Scientist: Which surface of the target does this nanobody cover?

Colleague: Mainly an exposed β-strand and the neighbouring loops of an Actinomycetota protein containing a pyridoxamine 5'-phosphate oxidase N-terminal domain. All structures and binding effects here come from computation, not from laboratory measurement.

Scientist: The target sequence is: MTSTDHPTIPIPTDIRALLDAPNYVHLSTLRADGSPRNQVVWVGLEGDHVLVCTADWSWKAKDMRRDPRVGLSVVDMADPYRMATLKGRVVEKRRDKDCRYMDPISVKYTNLSFPSRGPDRICFVIAIERAVQHTLGFVHNPS

The starting nanobody is: DVQLVESGGGLVQPGGSLRLSCAASESLENILVMAWYRQGPGEQRELVAVIELGGTTTYADSVKGRFTISRDNAKNMVYLLMSNLRPEDTAVYYCNRYGLGPWGQGTQVTVSS

Co-folded model of the target and the binder:
Amino acid sequence: MTSTDHPTIPIPTDIRALLDAPNYVHLSTLRADGSPRNQVVWVGLEGDHVLVCTADWSWKAKDMRRDPRVGLSVVDMADPYRMATLKGRVVEKRRDKDCRYMDPISVKYTNLSFPSRGPDRICFVIAIERAVQHTLGFVHNPS
Amino acid sequence: DVQLVESGGGLVQPGGSLRLSCAASESLENILVMAWYRQGPGEQRELVAVIELGGTTTYADSVKGRFTISRDNAKNMVYLLMSNLRPEDTAVYYCNRYGLGPWGQGTQVTVSS
């Protein structure tokens, strides 16, 4: 067993596809007492890192500044039995007052630039330590 | 946009010590995880030590007890204190933002009798 239990990995191709598409991502962060917080977010990719851009005053931003450990899960909106779970660690916080990072993400999900700007806009850069894709054998046919 | 410049490498005898330095071009207060890596000739780059903004450190088993990573956020510096060096520690050493590029030139450490 190595003391580097959290080495970063390249994002596997099939999981990259789930994150590149406009699927909603569930982000888990840690509160000050260690309990989980979950939120639905947009994501972008920069190389093998996941970007989450948000307001600096948000609860997820406060959590990530204090403790870099995060979880991510994603479900393919076209086939909800294609899914991935990821373990990540926030490496860096970037200012995004002009939405340099958020605008391409907004375009991915809405085909529009992000409508809000200013000094409170920030982006977190998340390195991936573990990623697992699951495809379940169910057929999604609710009626 | 963050440049990282490694220094402090050199030739040292087995059992010796070196301190590597890493100067960052931007404030370390926004870089939550810094790490040292090393790469021997023809080998893949491997993680050696990690330090989080809050001070938590993690080490590869091969260097645990011999190497100490530290950071001085006021000076925008990260350090790797290497003691009891062995020939297998010979490599180019790099500091990095936990794999987020770009990579610097590194600093060569050679442990030779």

Numbering is sequential along each chain, with no antibody scheme. Each trial changes the reference, meaning the best nanobody so far.

The first is Arg97→Phe/Leu100→Trp, in CDR3. Arg97 forms a salt bridge with target Glu92 and lies near Arg94, while Leu100 rests on target His49, Val91, Glu92 and Val125. Would this pair strengthen the grip?

Colleague: No, the predicted grip is far weaker, and no reliable pose emerges. Losing the salt bridge or adding bulk could be responsible, but this trial cannot separate them.

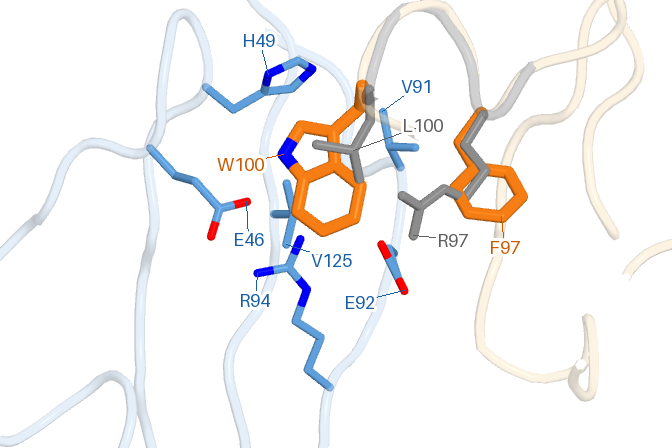
Arg97→Phe/Leu100→Trp overlaid on the reference pose near target His49, Val91 and Glu92, with old side chains gray, new ones orange and target residues blue. Each close-up shows one of several predicted models, with close polar atoms joined by dashes; the text goes by what most predictions agree on, which may be fewer bonds.

Scientist: Next is Asn30→Trp/Leu32→Ile, in CDR1. Asn30 touches target Lys93, and Leu32 touches Val90, Val91 and Glu92. Their backbones hydrogen-bond to Lys93 and Val91, respectively. True or false: this variant binds less tightly than the reference.

Colleague: False; it is predicted to bind more tightly and becomes the reference. Both backbone bonds survive. Trp30 spreads over target Lys93, Arg94, Arg95 and Ile122, while Ile32 meets Pro68, Glu92 and Phe124. The indole plausibly suits the long carbon stems of lysine and arginine, though either substitution could supply the gain.

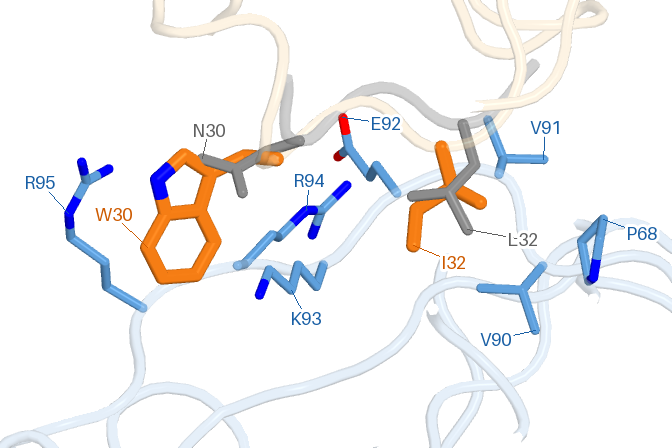
Asn30→Trp/Leu32→Ile beside target Pro68 and the stretch from Val90 to Arg95.

Scientist: Val33, also in CDR1, contacts target Pro68, Arg89 and Val91, with a backbone bond to Val91. Will Val33→Thr let the binder engage more strongly?

Colleague: Yes, more strongly in the prediction, so Thr33 is carried forward. It keeps the backbone bond and adds a hydrogen bond to the backbone of target Val90. Threonine is about valine's size, and its hydroxyl probably satisfies a polar group on the strand that a methyl cannot.

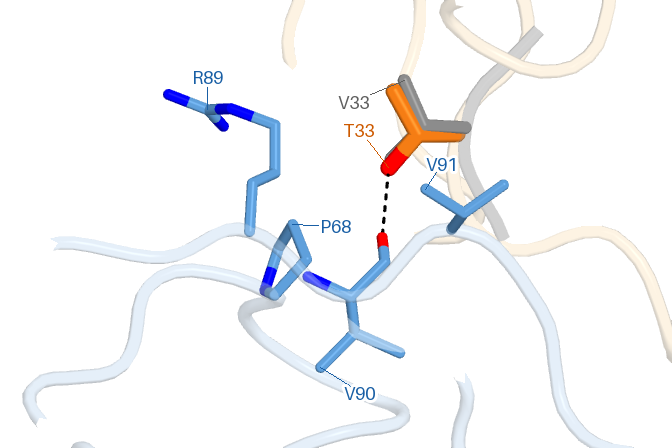
Val33→Thr with target Pro68, Arg89, Val90 and Val91.

Scientist: Gly101 in CDR3 has no lasting contact with the target. Would Gly101→Glu strengthen the grip?

Colleague: No, predicted binding stays roughly where it was, and the reference keeps glycine. Glutamate finds no steady partner either, so its charge presumably has little to act on.

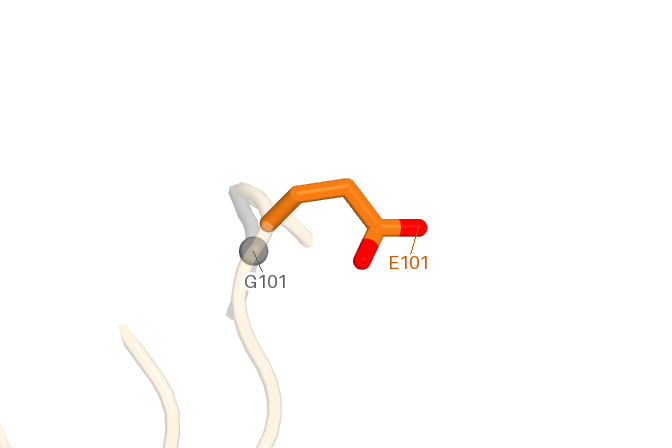
Gly101→Glu, with no target residue close enough to draw.

Scientist: Consider Trp30→Tyr/Ile32→Arg. Trp30 covers target Lys93, Arg94, Arg95 and Ile122; Ile32 now contacts Pro68, Val90, Val91 and Glu92. True or false: the variant binds less tightly.

Colleague: True, far less tightly by prediction, so both are dropped. There is no trustworthy pose to inspect. A charge among largely nonpolar neighbours may be costly, as may the smaller ring, but neither can be blamed individually.

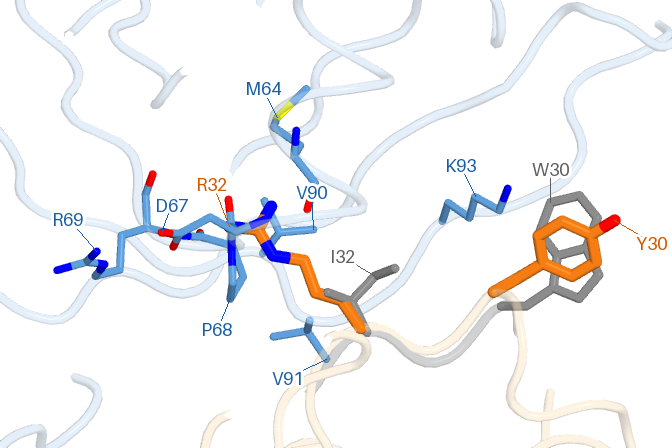
Trp30→Tyr/Ile32→Arg overlaid on the reference pose near target Met64, Pro68, Val90 and Lys93.

Scientist: Will Ile32→Leu alone, restoring the starting residue against target Pro68 and Val90 to Glu92, make the binder engage more strongly?

Colleague: No, it is expected to engage less strongly, and isoleucine stays. Leu32 keeps the backbone bond and touches target Val90, Glu92 and Lys93, but no longer packs against Pro68 or Val91. The two side chains are isomers, so shape probably matters. This also suggests that Ile32 contributed to the earlier paired gain.

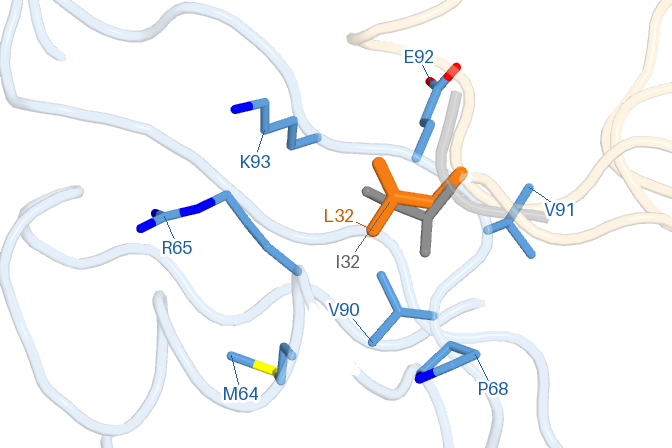
Ile32→Leu among target Pro68, Val90, Val91, Glu92 and Lys93.

Scientist: Glu52 in CDR2 makes a salt bridge with target Arg89, touches Pro68 and sits near the like-charged Asp67. Would Glu52→Asp strengthen the grip?

Colleague: Yes, it strengthens predicted binding and joins the reference. Asp52 keeps Pro68 but loses the salt bridge, while binder Thr33 gains contact with Arg89. The shorter side chain may let those two settle together. Relief from repulsion is a doubtful explanation, since Asp52 is not consistently clear of Asp67 across the models.

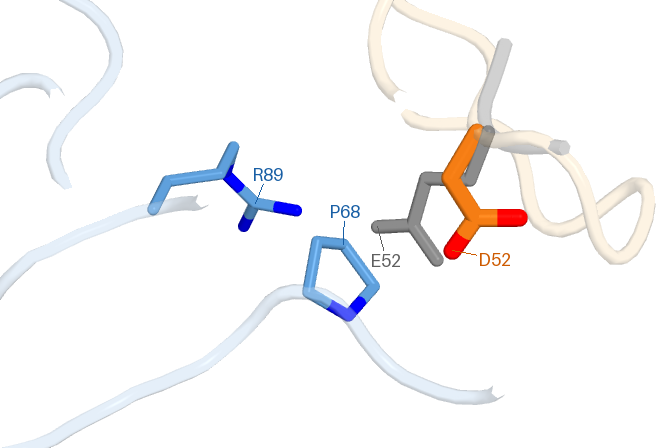
Glu52→Asp beside target Pro68 and Arg89.

Scientist: Now take Leu100→Trp by itself, where leucine lies against target Val91 and Glu92. True or false: this binds less tightly than the reference.

Colleague: True, the computed binding is much weaker, with no dependable pose. Leucine stays. A likely reading is that the space beside the strand cannot take a rigid double ring, even though tryptophan is also hydrophobic.

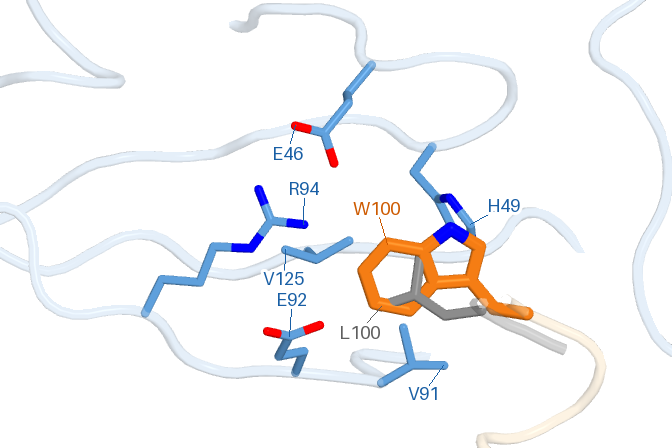
Leu100→Trp near target His49, Val91, Glu92 and Val125.

Scientist: And Arg97→Phe by itself, at the salt bridge with target Glu92? Will that engage more strongly?

Colleague: No, far less strongly in the prediction, again without a credible pose, so arginine remains. Phenylalanine cannot pair with a carboxylate, which suggests the salt bridge is an anchor. Each half of the first trial is therefore damaging alone.

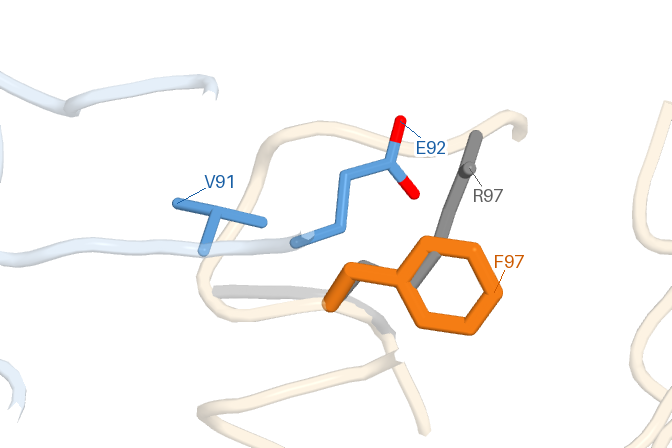
Arg97→Phe overlaid on the reference pose beside target Val91 and Glu92.

Scientist: Would Ile32→Tyr strengthen the grip, putting a ring where isoleucine meets target Pro68, Val90, Val91 and Glu92?

Colleague: No, modelled binding is about level, and the reference stands. Tyr32 keeps the backbone bond and Val90 while reaching target Met64, Arg65, Lys93 and Phe124. These new contacts may simply offset the packing lost at Pro68, Val91 and Glu92.

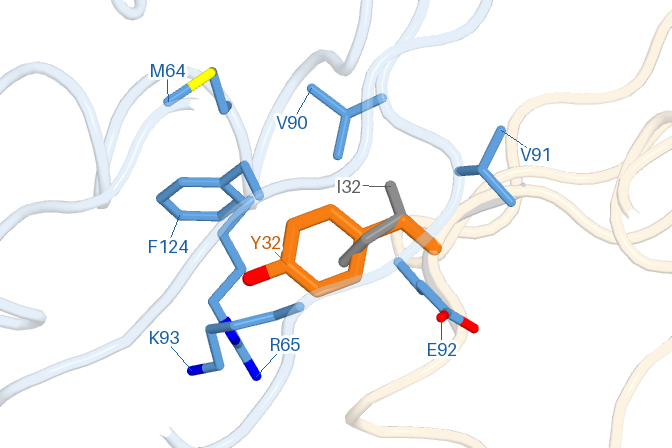
Ile32→Tyr with target Met64, Arg65, Val90, Lys93 and Phe124.

Scientist: Next comes Ile31→Tyr/Ile32→Val. Ile31 in CDR1 only grazes target Val91 and Glu92, while Ile32 sits against Pro68 and Val90 to Glu92. True or false: the variant binds less tightly.

Colleague: True, it is predicted to bind less tightly, and neither is kept. Tyr31 still makes little contact. Val32 holds the strand but loses Pro68, and binder Asp61 picks up target Ser3. Valine may underfill the site, though the tyrosine could equally be responsible.

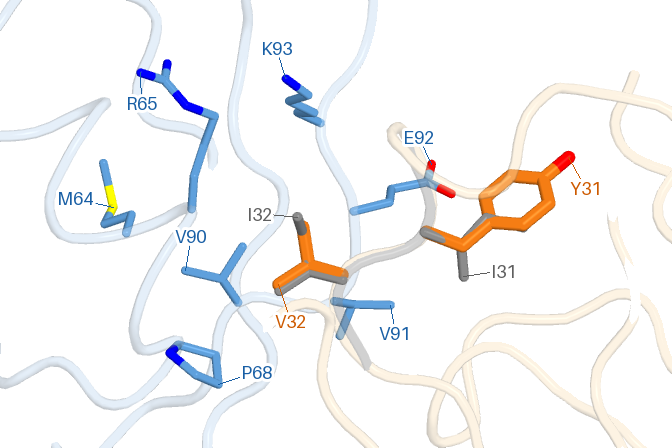
Ile31→Tyr/Ile32→Val near target Pro68, Val90, Val91 and Glu92.

Scientist: Will Ile31→Leu, at that same glancing contact with target Val91 and Glu92, let the binder engage more strongly?

Colleague: Yes, the computed engagement is stronger, and Leu31 enters the reference. It brushes the same residues just as lightly, so the contacts do not explain the gain. An effect on the shape of CDR1 is only a guess.

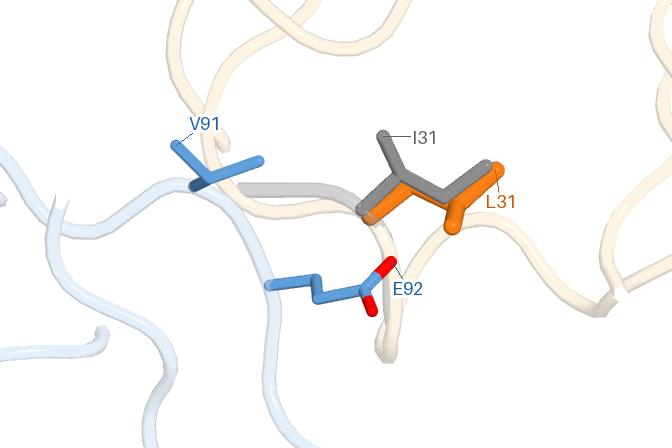
Ile31→Leu beside target Val91 and Glu92.

Scientist: Leu100 now contacts target His49, Val91 and Glu92. Would Leu100→Ile strengthen the grip?

Colleague: No, it weakens the predicted grip, so leucine is retained. Ile100 keeps His49 and Val91 but loses Glu92. Binder Ile32 also trades its packing on Val91 for Lys93 and Phe124. Together with the tryptophan result, this suggests a site sensitive to both branching and size.

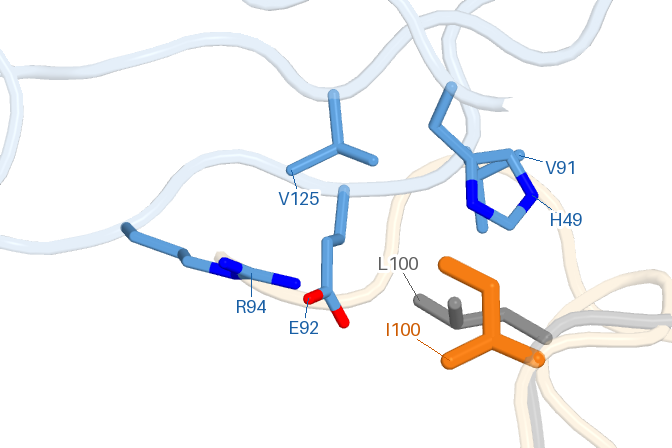
Leu100→Ile among target His49, Val91, Glu92 and Val125.

Scientist: Trp30 lies across target Lys93, Arg94, Arg95 and Ile122, a positively charged patch. True or false: Trp30→Asp binds less tightly.

Colleague: True, it is modelled as less tight, and tryptophan stays. Asp30 keeps the backbone bond and forms a salt bridge with Lys93, but gives up the other three residues. Binder Glu26 also loses its salt bridge with target Arg95. Broad coverage appears to be worth more here than a matching charge.

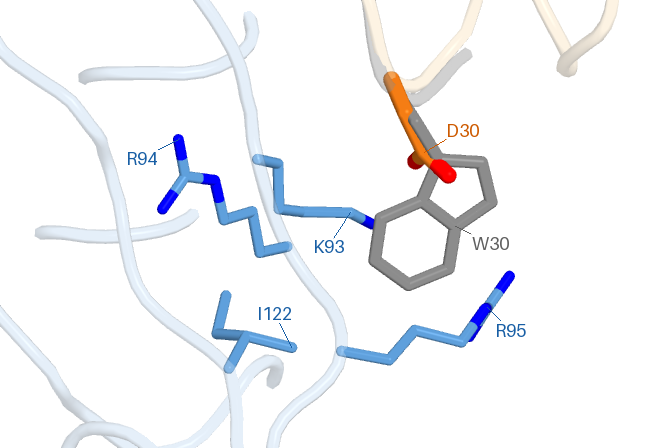
Trp30→Asp with target Lys93, Arg94, Arg95 and Ile122.

Scientist: Tyr98 in CDR3 rests against target Pro7, Thr8, Arg89 and Val91 and hydrogen-bonds to Glu129. Will Tyr98→Asn engage more strongly?

Colleague: No, less strongly by prediction, so it is set aside. Asn98 hydrogen-bonds to target Thr8 and His49 and still touches Val91, but the pose moves. Binder Thr33 loses Arg89 and its bond to Val90, and new contacts elsewhere, including binder Asp1 with target Arg100, do not compensate. Tyrosine's ring and reach probably help hold the binder in register.

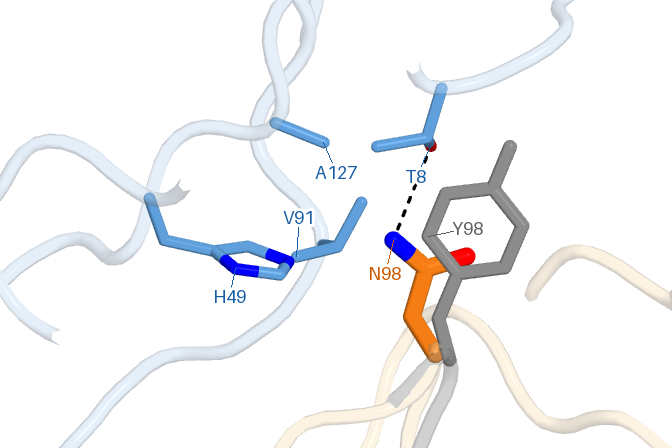
Tyr98→Asn near target Thr8, His49, Val91 and Ala127, with the reference binder overlaid on the variant's pose.

Scientist: Thr33 touches target Arg89 and hydrogen-bonds to the backbones of Val90 and Val91. Would Thr33→Ile strengthen the grip?

Colleague: No, the predicted grip is much weaker, and threonine remains. Ile33 contacts target Pro68, Arg89, Val90 and Val91 and keeps the bond to Val91, but has no hydroxyl for Val90. Since valine also fares worse than threonine, that polar bond seems important, and isoleucine's extra bulk may add crowding.

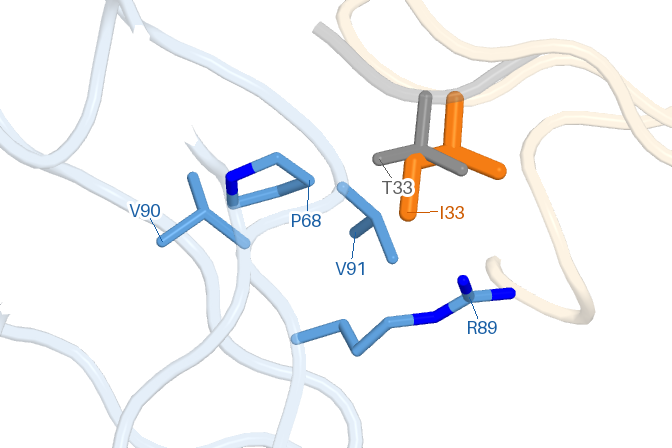
Thr33→Ile against target Pro68, Arg89, Val90 and Val91.

Scientist: Ile32 currently packs along target Val90, Val91 and Glu92. True or false: Ile32→Phe binds less tightly than the reference.

Colleague: True, it is expected to bind less tightly and is not adopted. Phe32 keeps those contacts and the backbone bond, and adds target Met64, Arg65, Lys93 and Phe124. The contacts do not explain the decline. Tyrosine is tolerated here, perhaps because its hydroxyl better suits the partly polar surroundings.

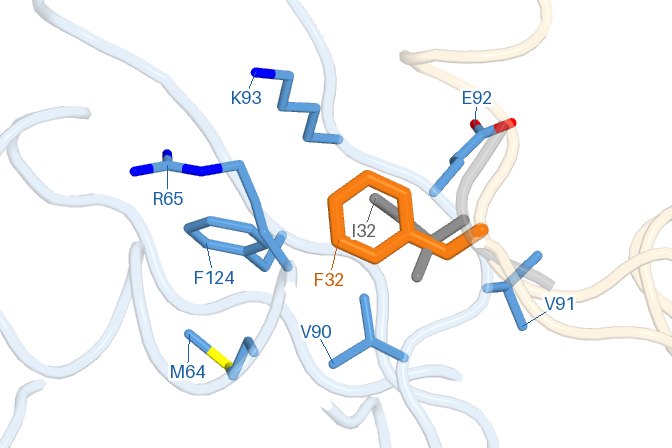
Ile32→Phe with target Met64, Arg65, Val90 to Lys93 and Phe124.

Scientist: Which design comes out best overall?

Colleague: The one carrying Asn30→Trp/Ile31→Leu/Leu32→Ile/Val33→Thr/Glu52→Asp. It is predicted to bind far better than the starting nanobody, with a confidently modelled interface. Its sequence is: DVQLVESGGGLVQPGGSLRLSCAASESLEWLITMAWYRQGPGEQRELVAVIDLGGTTTYADSVKGRFTISRDNAKNMVYLLMSNLRPEDTAVYYCNRYGLGPWGQGTQVTVSS

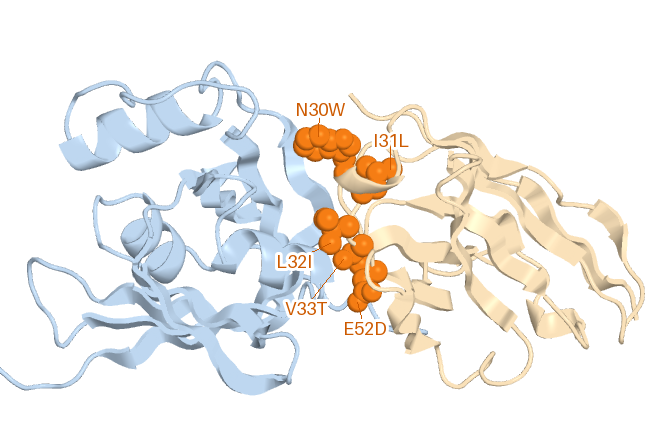
The whole final complex, with the target pale blue, the binder pale orange and side chains that differ from the start as orange spheres.

Scientist: So what does this target want from a binder?

Colleague: The predictions favor a CDR1 that runs along the target strand, with backbone bonds to Val91 and Lys93. On the binder, they favor tryptophan at 30 to cover the basic patch, isoleucine at 32 against the strand, with tyrosine a comparable alternative, and threonine at 33 to bond with target Val90. Leucine at 31 and aspartate at 52 are preferred for less certain reasons.

In CDR3, they favor arginine at 97 for target Glu92, tyrosine at 98 reaching Glu129, and leucine at 100 against His49, Val91 and Glu92. Framework residues Arg45, Glu46 and Leu47 also meet the target's N-terminal loop, though no trial tests them.

The predictions argue most strongly against phenylalanine at 97, tryptophan at 100 and isoleucine at 33, and also against replacing the rings at 30 and 98 with small polar side chains. On this surface, an added contact or salt bridge does not by itself mean tighter predicted binding.